Fitting a minibinder to a bacterial phosphoesterase

How can a small helical protein grip a surface made mostly of loops, where oily, polar and charged groups lie side by side? Burying the oily groups pays, but polar groups stripped of water need new partners. This is the problem posed by a site on a phosphoesterase from Gammaproteobacteria. Every structure and every effect on binding here is computed, not measured.

Target: MKTVNSISIISDTHGCINSNIVPYLKNTDMIIHAGDVMSTKIINDLKNYCNNVYVVAGNNDIPEFFNTNEDKNIISKLNKLERIKIGSNIITVTHGDTFGSQPSHDDLRKTFPDSKLIIYGHTHRQVCDQDYEPWVLNPGASGFTRNTDGGSCFMQIIINDKNIWTIKPYCFI

Starting binder: GPSFNEAIDLFFEWLKEKYGEEALSYKRAPKNAVEKAFNEFLKDSGLEADYTDEEKNILVFQSMVFIRENL

In silico complex, binder last:
């Protein structure tokens, strides 16, 4: 398997991906979607962009909300939690809705203490908390958003040859 | 025409006015039900020409989220 040097992290697309984000998704080793996809077209598009795609189910990714049996089946197969191993490091991905409307970083860290980092969504706010390990990241909302604080957002993780992990946040108004 | 945020707010108020307490049925409604109601809203409000099909699709998804959070 090819070494993972770049990871693109999106969330809360709510039916569409912001067009400014798409070029980054086409040029990355891994895509992580932290939930609230709301359209199976997005899942299909991500898999066309990248061979290495992880999608967790958000609180809006429930089969009953989708029209066709094919879409319901795709959504029902999404896990609510993904634990991705990269070398000796674990990335834990959860939408975060089960931790409340404003998930506590301490609660996330206590729940998943063996992770290098924890990725969540749900709040539509971009977060990069590297104060303690595990790091706690939220890419923000990557589709249309009613949040005016920074527009549509996502994150990259860049992993260099010395296994140094750098977080790059992006936002588009 | 109205911005996306304004359209979502107008649709939400229209839904509550049209259905009263029956609007609660939309809190967990599938996409096609919300889409049908949204298209009715556009007709009733004279806004059918204000949005492309792609924009309407975005507005339906955003309205689903807004309704679930605010009803």
């Amino acid at each position: 398997m090819k070494t993972v040097n770049s990871i693109s992290i999106i969330s809360d697309t709510h039916g569409c991906i912001n067009s400014n984000i798409v070029p980054y998704l086409k040029n990355t080793d891994m895509i992580i979607h932290a939930g609230d996809v709301m359209s199976t077209k997005i899942i299909n598009d991500l898999k066309n962009y990248c061979n290495n795609v992880y999608v967790v189910a958000g609180n809006n990714d429930i089969p009953e909300f989708f029209n066709t049996n094919e879409d319901k089946n795709i959504i029902s197969k999404l896990n609510k939690l993904e634990r991705i191993k990269i070398g000796s490091n674990i990335i834990t991905v959860t939408h975060g809705d089960t931790f409340g409307s404003q998930p506590s970083h301490d609660d996330l860290r206590k729940t998943f203490p063996d992770s290098k980092l924890i990725i969540y969504g749900h709040t539509h706010r971009q977060v990069c908390d590297q104060d303690y390990e595990p790091w706690v990241l939220n890419p923000g909302a990557s589709g249309f958003t009613r949040n005016t604080d920074g527009g549509s957002c996502f994150m990259q993780i860049i992993i260099n040859d010395k296994n140094i992990w750098t977080i790059k946040p992006y936002c588009f108004i | 025409g109205p911005s996306f945020n304004e359209a979502i707010d107008l649709f939400f108020e229209w839904l509550k006015e049209k259905y009263g307490e029956e609007a609660l049925s939309y809190k967990r409604a599938p996409k096609n039900a919300v889409e049908k109601a949204f298209n009715e809203f556009l007709k009733d409000s004279g806004l059918e020409a204000d949005y492309t099909d792609e924009e309407k699709n975005i507005l339906v998804f955003q309205s689903m989220v807004f309704i679930r959070e605010n009803l």

Each step makes substitutions in the best binder so far, called the parent, and is judged against it.

Step 1 is F4->D + F61->Y + F66->V. In helix 1, binder F4 rests on target F144. In helix 4, F61 covers target H14, G15, M38 and S39, and F66 lies against target R146. What does this do to predicted affinity?

Result: It raises it, and the variant becomes the parent. Y61 and V66 keep the same partners, while D4 finds no steady one. Binder K31 gains a backbone hydrogen bond to target N67, though binder N5 loses its backbone bond to target R146 and Q62 stops packing on target F144. Tyrosine preserves the ring at 61, but the contacts do not reveal which substitution helps.

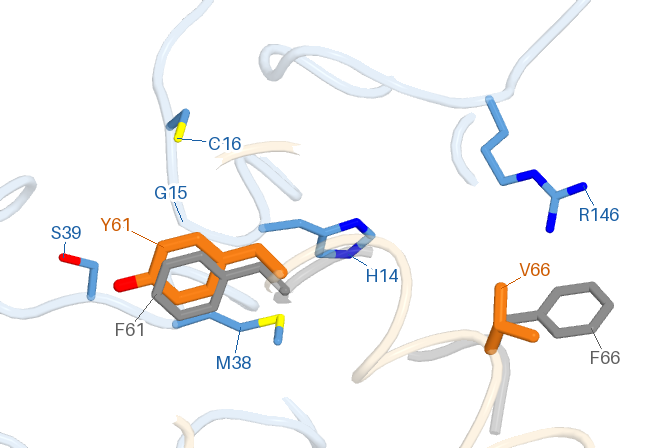
F61->Y and F66->V beside target H14, M38 and R146, with old side chains gray, new ones orange and target residues blue. In every panel, a dashed line is a polar contact in that particular model; some don't hold up in repeat predictions, and the text doesn't count them.

Step 2 is N5->Q + Y61->H + R68->T. Binder N5 hydrogen bonds to target R146, and Y61 covers the target patch around H14 and M38. R68, in helix 4, bonds to target N60 and leans on target F65. Is the variant expected to hold on as well as before?

Result: No, far less well, and it cannot be placed reliably on the target. Histidine offers a smaller, more polar ring and threonine lacks arginine's reach, so two parts of the interface may weaken together.

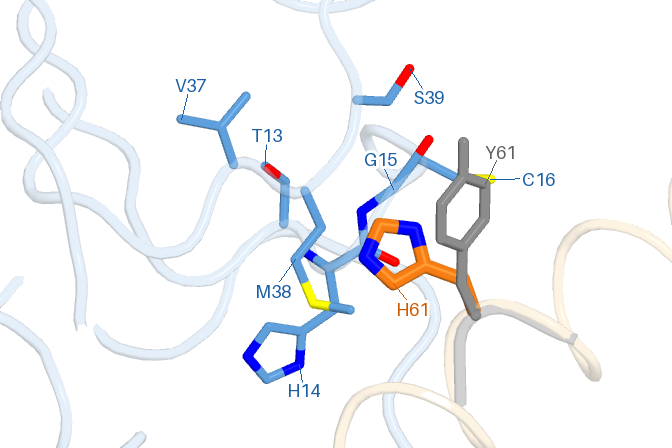
Y61->H laid onto the parent's pose, near target H14, G15, M38 and S39.

Step 3 is Q62->K + V65->S, both in helix 4. Binder Q62 hydrogen bonds to the backbone of target F144, and V65 sits against target H14 and M38. Claim: the variant is a better predicted binder than the parent. Agree or disagree?

Result: Disagree; it is much worse, with no dependable modelled complex. Serine probably leaves the methionine poorly covered, and lysine brings positive charge toward target R146.

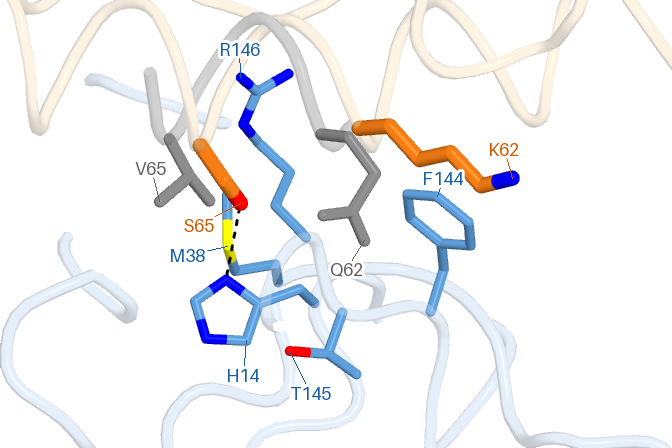
Q62->K and V65->S with target H14, M38, F144 and R146.

Step 4 is A29->I + K31->R + R68->T. Binder A29, in a loop, grazes target F65. The backbone of K31, in helix 3, bonds to target F65 and N67, while R68 meets target N60 and F65. Does predicted binding get better or worse?

Result: Far worse, and the binder's position becomes uncertain. Arginine at 31 can in principle make the same backbone bonds, so suspicion falls more on shortening R68 or crowding the loop with isoleucine.

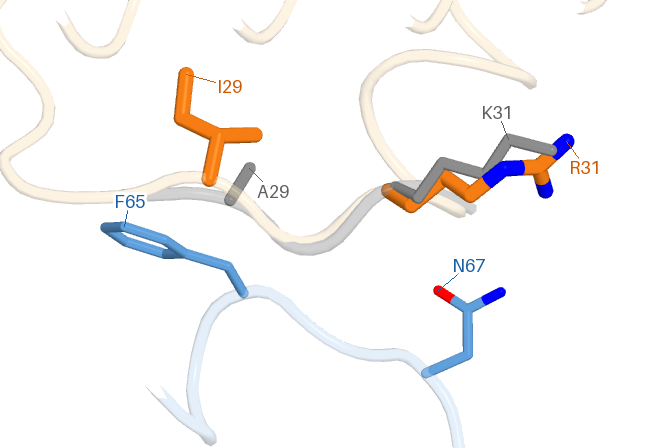
A29->I and K31->R laid onto the parent's pose, by target F65 and N67.

Step 5 is N5->D + P30->G + Y61->N. Binder N5 bonds to target R146, the loop residue P30 touches target F65, and Y61 spans target H14 to S39 across two loops. Characterise the predicted effect on binding.

Result: Strongly unfavourable, with no convincing arrangement of the pair. An aspartate could suit an arginine, but glycine may loosen the loop, and asparagine cannot supply tyrosine's broad face.

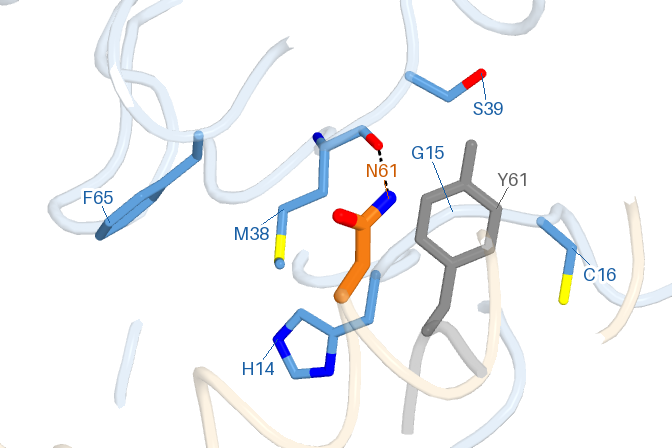
Y61->N beside target H14, G15, M38 and S39.

Step 6 is D9->E + K31->R + I58->V. Binder D9, in helix 1, forms a salt bridge with target R146. K31 bonds to target F65 and N67, and I58, in helix 4, contacts target C16 and F144. Determine whether predicted binding rises.

Result: No, it falls. E9 loses the salt bridge, R31 keeps only the bond to F65, and V58 reaches F144 but not C16. Binder N5 and I8 also lose contacts with target R146, as P30 does with F65. Even conservative substitutions seem to matter where a contact depends on side-chain length.

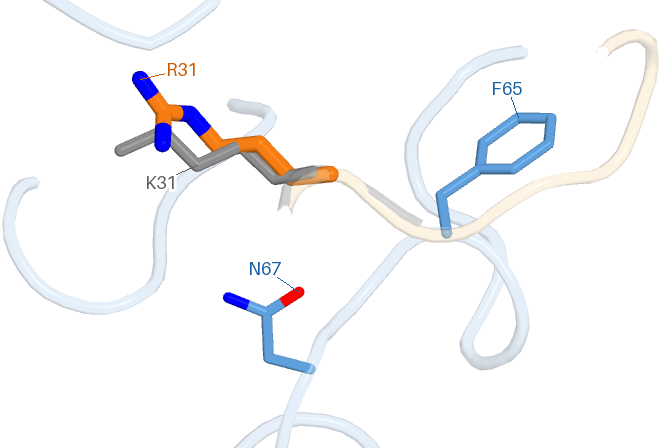
K31->R next to target F65 and N67.

Step 7 is A33->K + Q62->E + V65->I. Binder A33, in helix 3, has no lasting target contact. Q62 bonds to the backbone of target F144, and V65 lies on target H14 and M38. What happens to computed affinity?

Result: It goes up, and this variant is the new parent. E62 hydrogen bonds to target H14 and rests on T145. I65 keeps valine's partners, K33 stays out of the interface, and Y61 lets go of target S39. Carboxylate is a good acceptor for histidine, and isoleucine adds nonpolar surface beside methionine; either or both may account for the gain.

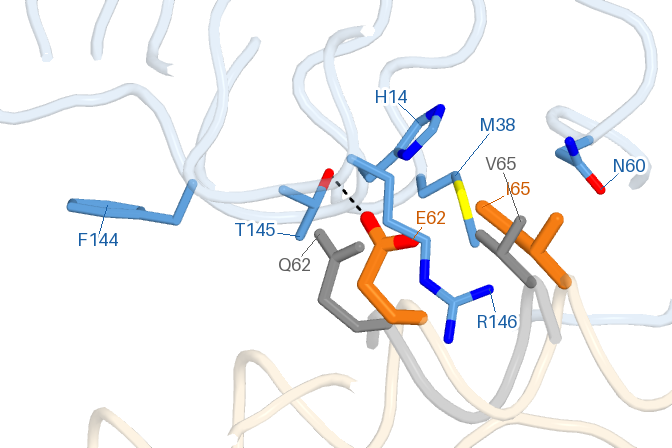
Q62->E and V65->I with target H14, M38, F144 and T145.

Step 8 is N5->R + Y61->S + V66->E. Binder N5 bonds to target R146, V66 just brushes it, and Y61 covers target H14, G15 and M38. Does the modelled variant keep as good a grip?

Result: No, a much poorer one. R5 and E66 make no steady contact, and S61 only skims the patch. Binder M64 picks up target F65 as P30 leaves it. Losing the ring is a likely cost, and arginine at 5 may be repelled by target R146.

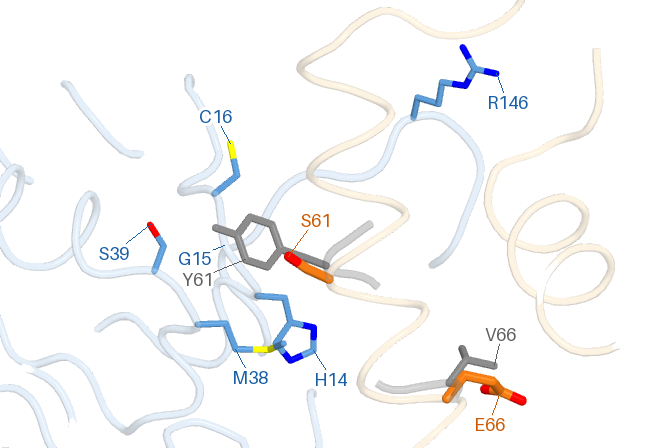
Y61->S and V66->E with target H14, G15, M38 and R146.

Step 9 is I8->L + I65->W. Binder I8, in helix 1, leans on target R146, and I65 on target H14 and M38. Claim: predicted binding improves. Agree or disagree?

Result: Disagree; it worsens sharply, and no trustworthy complex emerges. Leucine is a modest change, whereas tryptophan probably overfills a space that accepts valine or isoleucine.

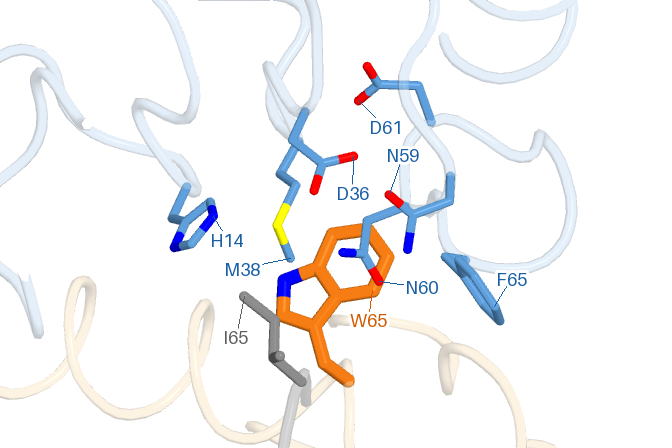
I65->W laid onto the parent's pose, among target H14, M38, N59 and N60.

Step 10 is N57->Y + V66->S, both in helix 4. Binder N57 makes glancing contact with target C16, as V66 does with target R146. Which way does predicted binding move?

Result: Steeply downward. Y57 only grazes target G15 and C16, and S66 loses touch. Binder D4 now meets target R146, while P30 leaves target F65. These small shifts do not explain so large a drop.

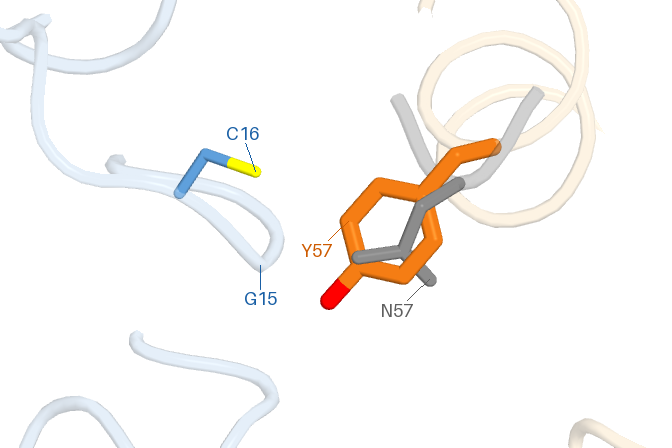
N57->Y beside target G15 and C16.

Step 11 is R28->Q + N32->V + E62->I. Binder R28, in the loop, forms a salt bridge with target E64 and touches F65. N32, in helix 3, contacts target N67 and makes a backbone hydrogen bond with it, and E62 bonds to target H14. Characterise the computed effect on binding.

Result: Very unfavourable, leaving the binding mode unresolved. Glutamine cannot form the salt bridge and isoleucine's side chain cannot hydrogen bond, so two polar links are probably lost at once.

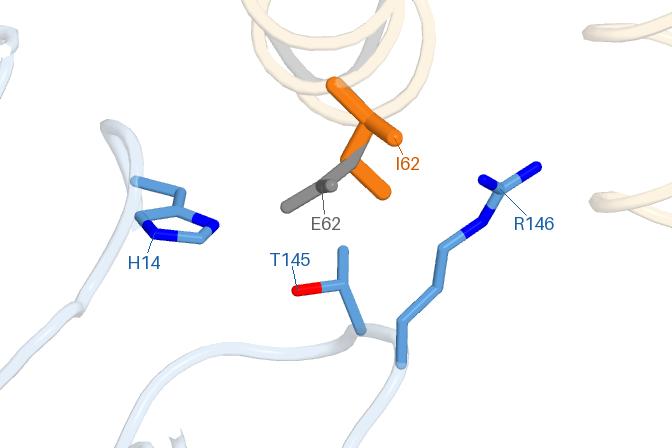
E62->I laid onto the parent's pose, near target H14, T145 and R146.

Step 12 is R28->F + A29->W + R68->Y. Binder R28 pairs with target E64, A29 lightly touches target E64 and F65, and R68 meets target N60 and F65. Determine whether binding is expected to rise.

Result: No, it falls a long way, with no reliable placement. Rings might seem good company for target F65, but these add bulk while removing two arginines that serve polar partners.

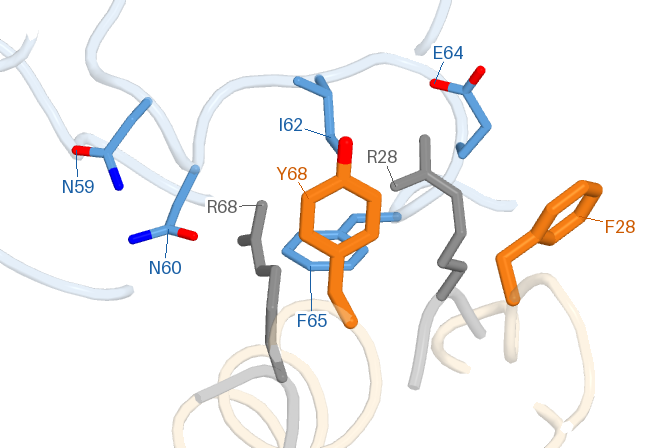
R28->F and R68->Y with target N60, E64 and F65.

Step 13 is P30->W + R68->N. Binder P30 and R68 both lie against target F65, and R68 also bonds to target N60. What does this do to modelled affinity?

Result: It reduces it greatly, and the complex is poorly defined. Asparagine is polar but probably too short to stand in for arginine, and tryptophan may distort the loop. Every replacement of R68 so far has fared this way, though always alongside other substitutions.

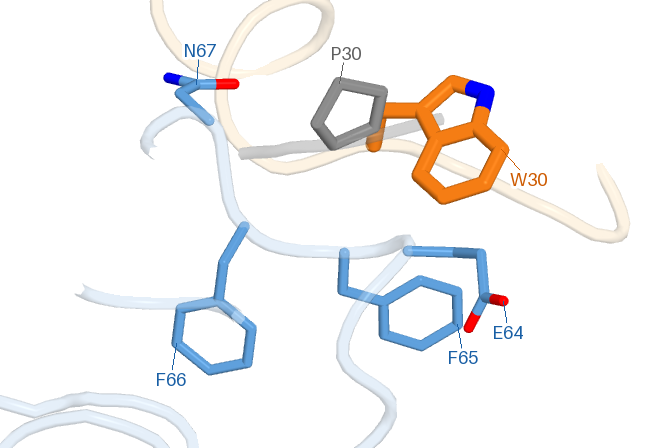
P30->W near target E64, F65, F66 and N67.

Step 14 is Y19->F + A49->K. Neither binder Y19, in helix 1, nor A49, in a loop, has a steady target contact. Is the variant predicted to hold on as well as the parent?

Result: Yes, and even better, so it becomes the parent. Neither new residue engages the target, yet binder D4 now lies against target R146 in a salt bridge, and M64 meets target F65 while P30 leaves it. The effect appears indirect, perhaps a shift in how the binder's helices settle.

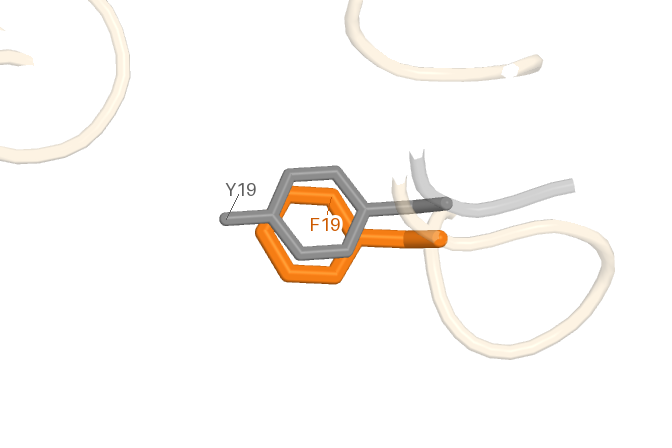
Y19->F, with no target residue close enough to be drawn.

Step 15 is D4->Y + M64->W. Binder D4 pairs with the charge of target R146 and bonds to its backbone. M64, in helix 4, rests on target F65. Claim: this variant is the better predicted binder. Agree or disagree?

Result: Disagree; it is far worse and has no dependable position on the target. Tyrosine forfeits the charge pair, and tryptophan may be too bulky where flexible methionine fits.

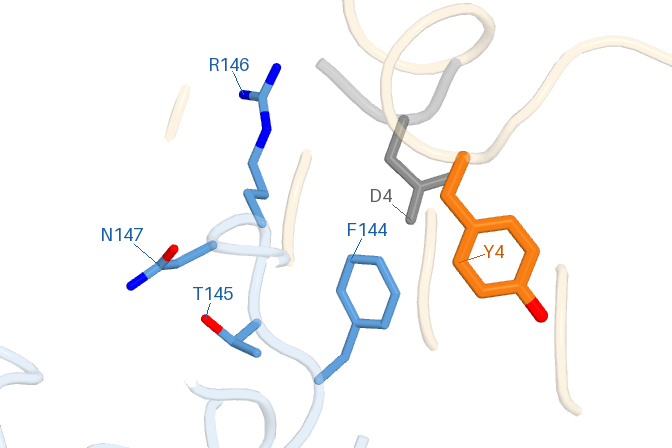
D4->Y beside target F144, T145, R146 and N147.

Step 16 is D4->E + E55->D. Binder D4 and E55, the latter in helix 4, both form salt bridges with target R146. Does expected binding get better or worse?

Result: Worse. Neither new acid keeps a steady contact. Binder M64 also leaves target F65, I65 leaves target N60, and R68 loses a bond to the backbone of target N59. Net charge is unchanged, which suggests that the placement of each carboxylate matters.

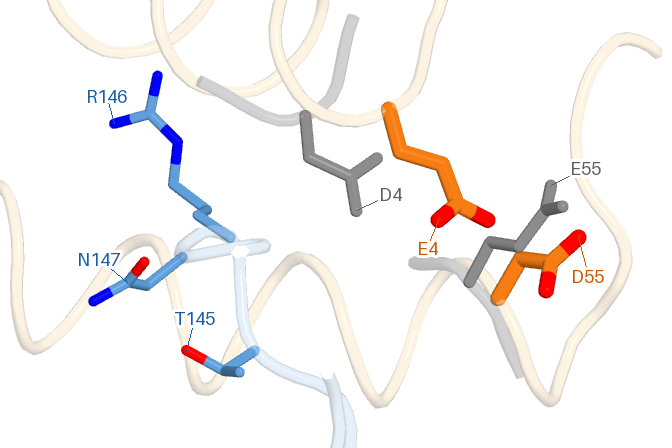
D4->E and E55->D around target T145, R146 and N147.

Step 17 is A29->S + Y61->K + M64->I. Binder A29 skims target E64 and F65, Y61 covers target H14, G15, C16 and M38, and M64 touches target F65. Characterise the predicted effect on binding.

Result: Highly unfavourable, with no credible complex. Lysine puts a charge where a flat ring lay, a plausible cause given the other losses involving position 61, although the remaining substitutions may contribute.

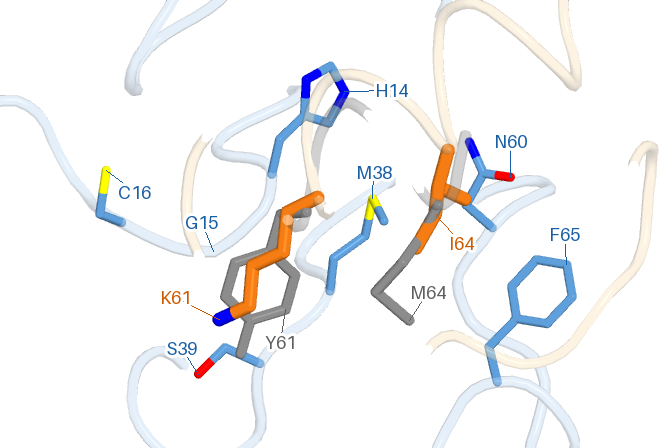
Y61->K and M64->I with target H14, C16, M38 and F65.

Step 18 is D4->Y + M64->K. Binder D4 holds target R146 by salt bridge and hydrogen bond, and M64 lies on target F65. Determine whether computed binding rises.

Result: No, it falls heavily. Y4 finds no steady partner and binder I65 leaves target N60, although K64 stays against target F65 and bonds to its backbone. D4->Y has now accompanied a large loss with two different residues at 64, which points to the missing aspartate without isolating it.

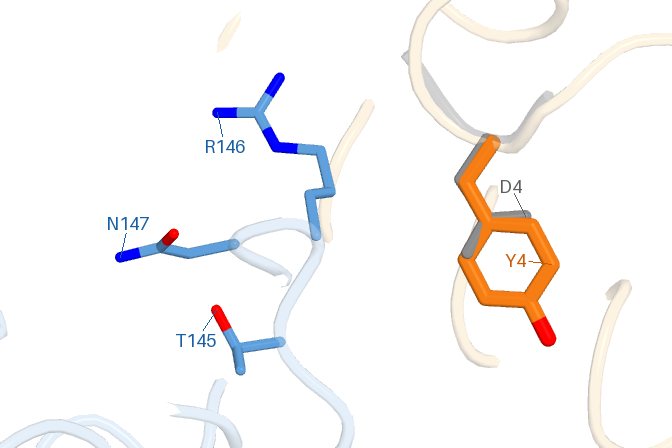
D4->Y near target T145, R146 and N147.

The best design overall is the variant from step 14, which also carries the substitutions of steps 1 and 7. It is predicted to bind far better than the starting binder, through a confidently modelled interface.

Best binder: GPSDNEAIDLFFEWLKEKFGEEALSYKRAPKNKVEKAFNEFLKDSGLEKDYTDEEKNILVYESMIVIRENL

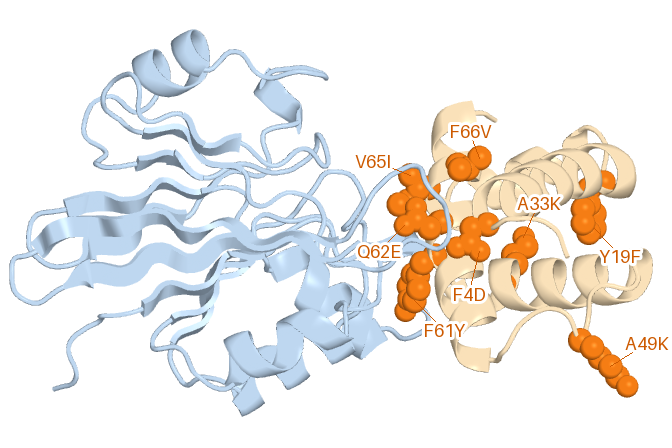
The whole final complex, with the target pale blue, the binder pale orange and side chains that differ from the start as orange spheres.

What, then, does this target want? Since substitutions came in groups, the preferences are inferred. Over target H14, G15, C16 and M38, the predictions favour a broad aromatic side chain at binder 61, tyrosine in the best design, supported by isoleucines at 58 and 65 and by E62 bonding to target H14. At target R146 they favour acids of suitable length, aspartate at 4 and glutamate at 55. Along target N59 to N67, they favour long arginines at 28 and 68, methionine at 64, and the backbone hydrogen bonds of K31 and N32.

The predictions argue against small polar or charged residues at 61, serine or tryptophan at 65, bulky rings at 28 to 30 or 64, and giving up the arginines or shifting the acids. They also reward attention to positions outside the interface, which may influence how the contacting side chains are presented.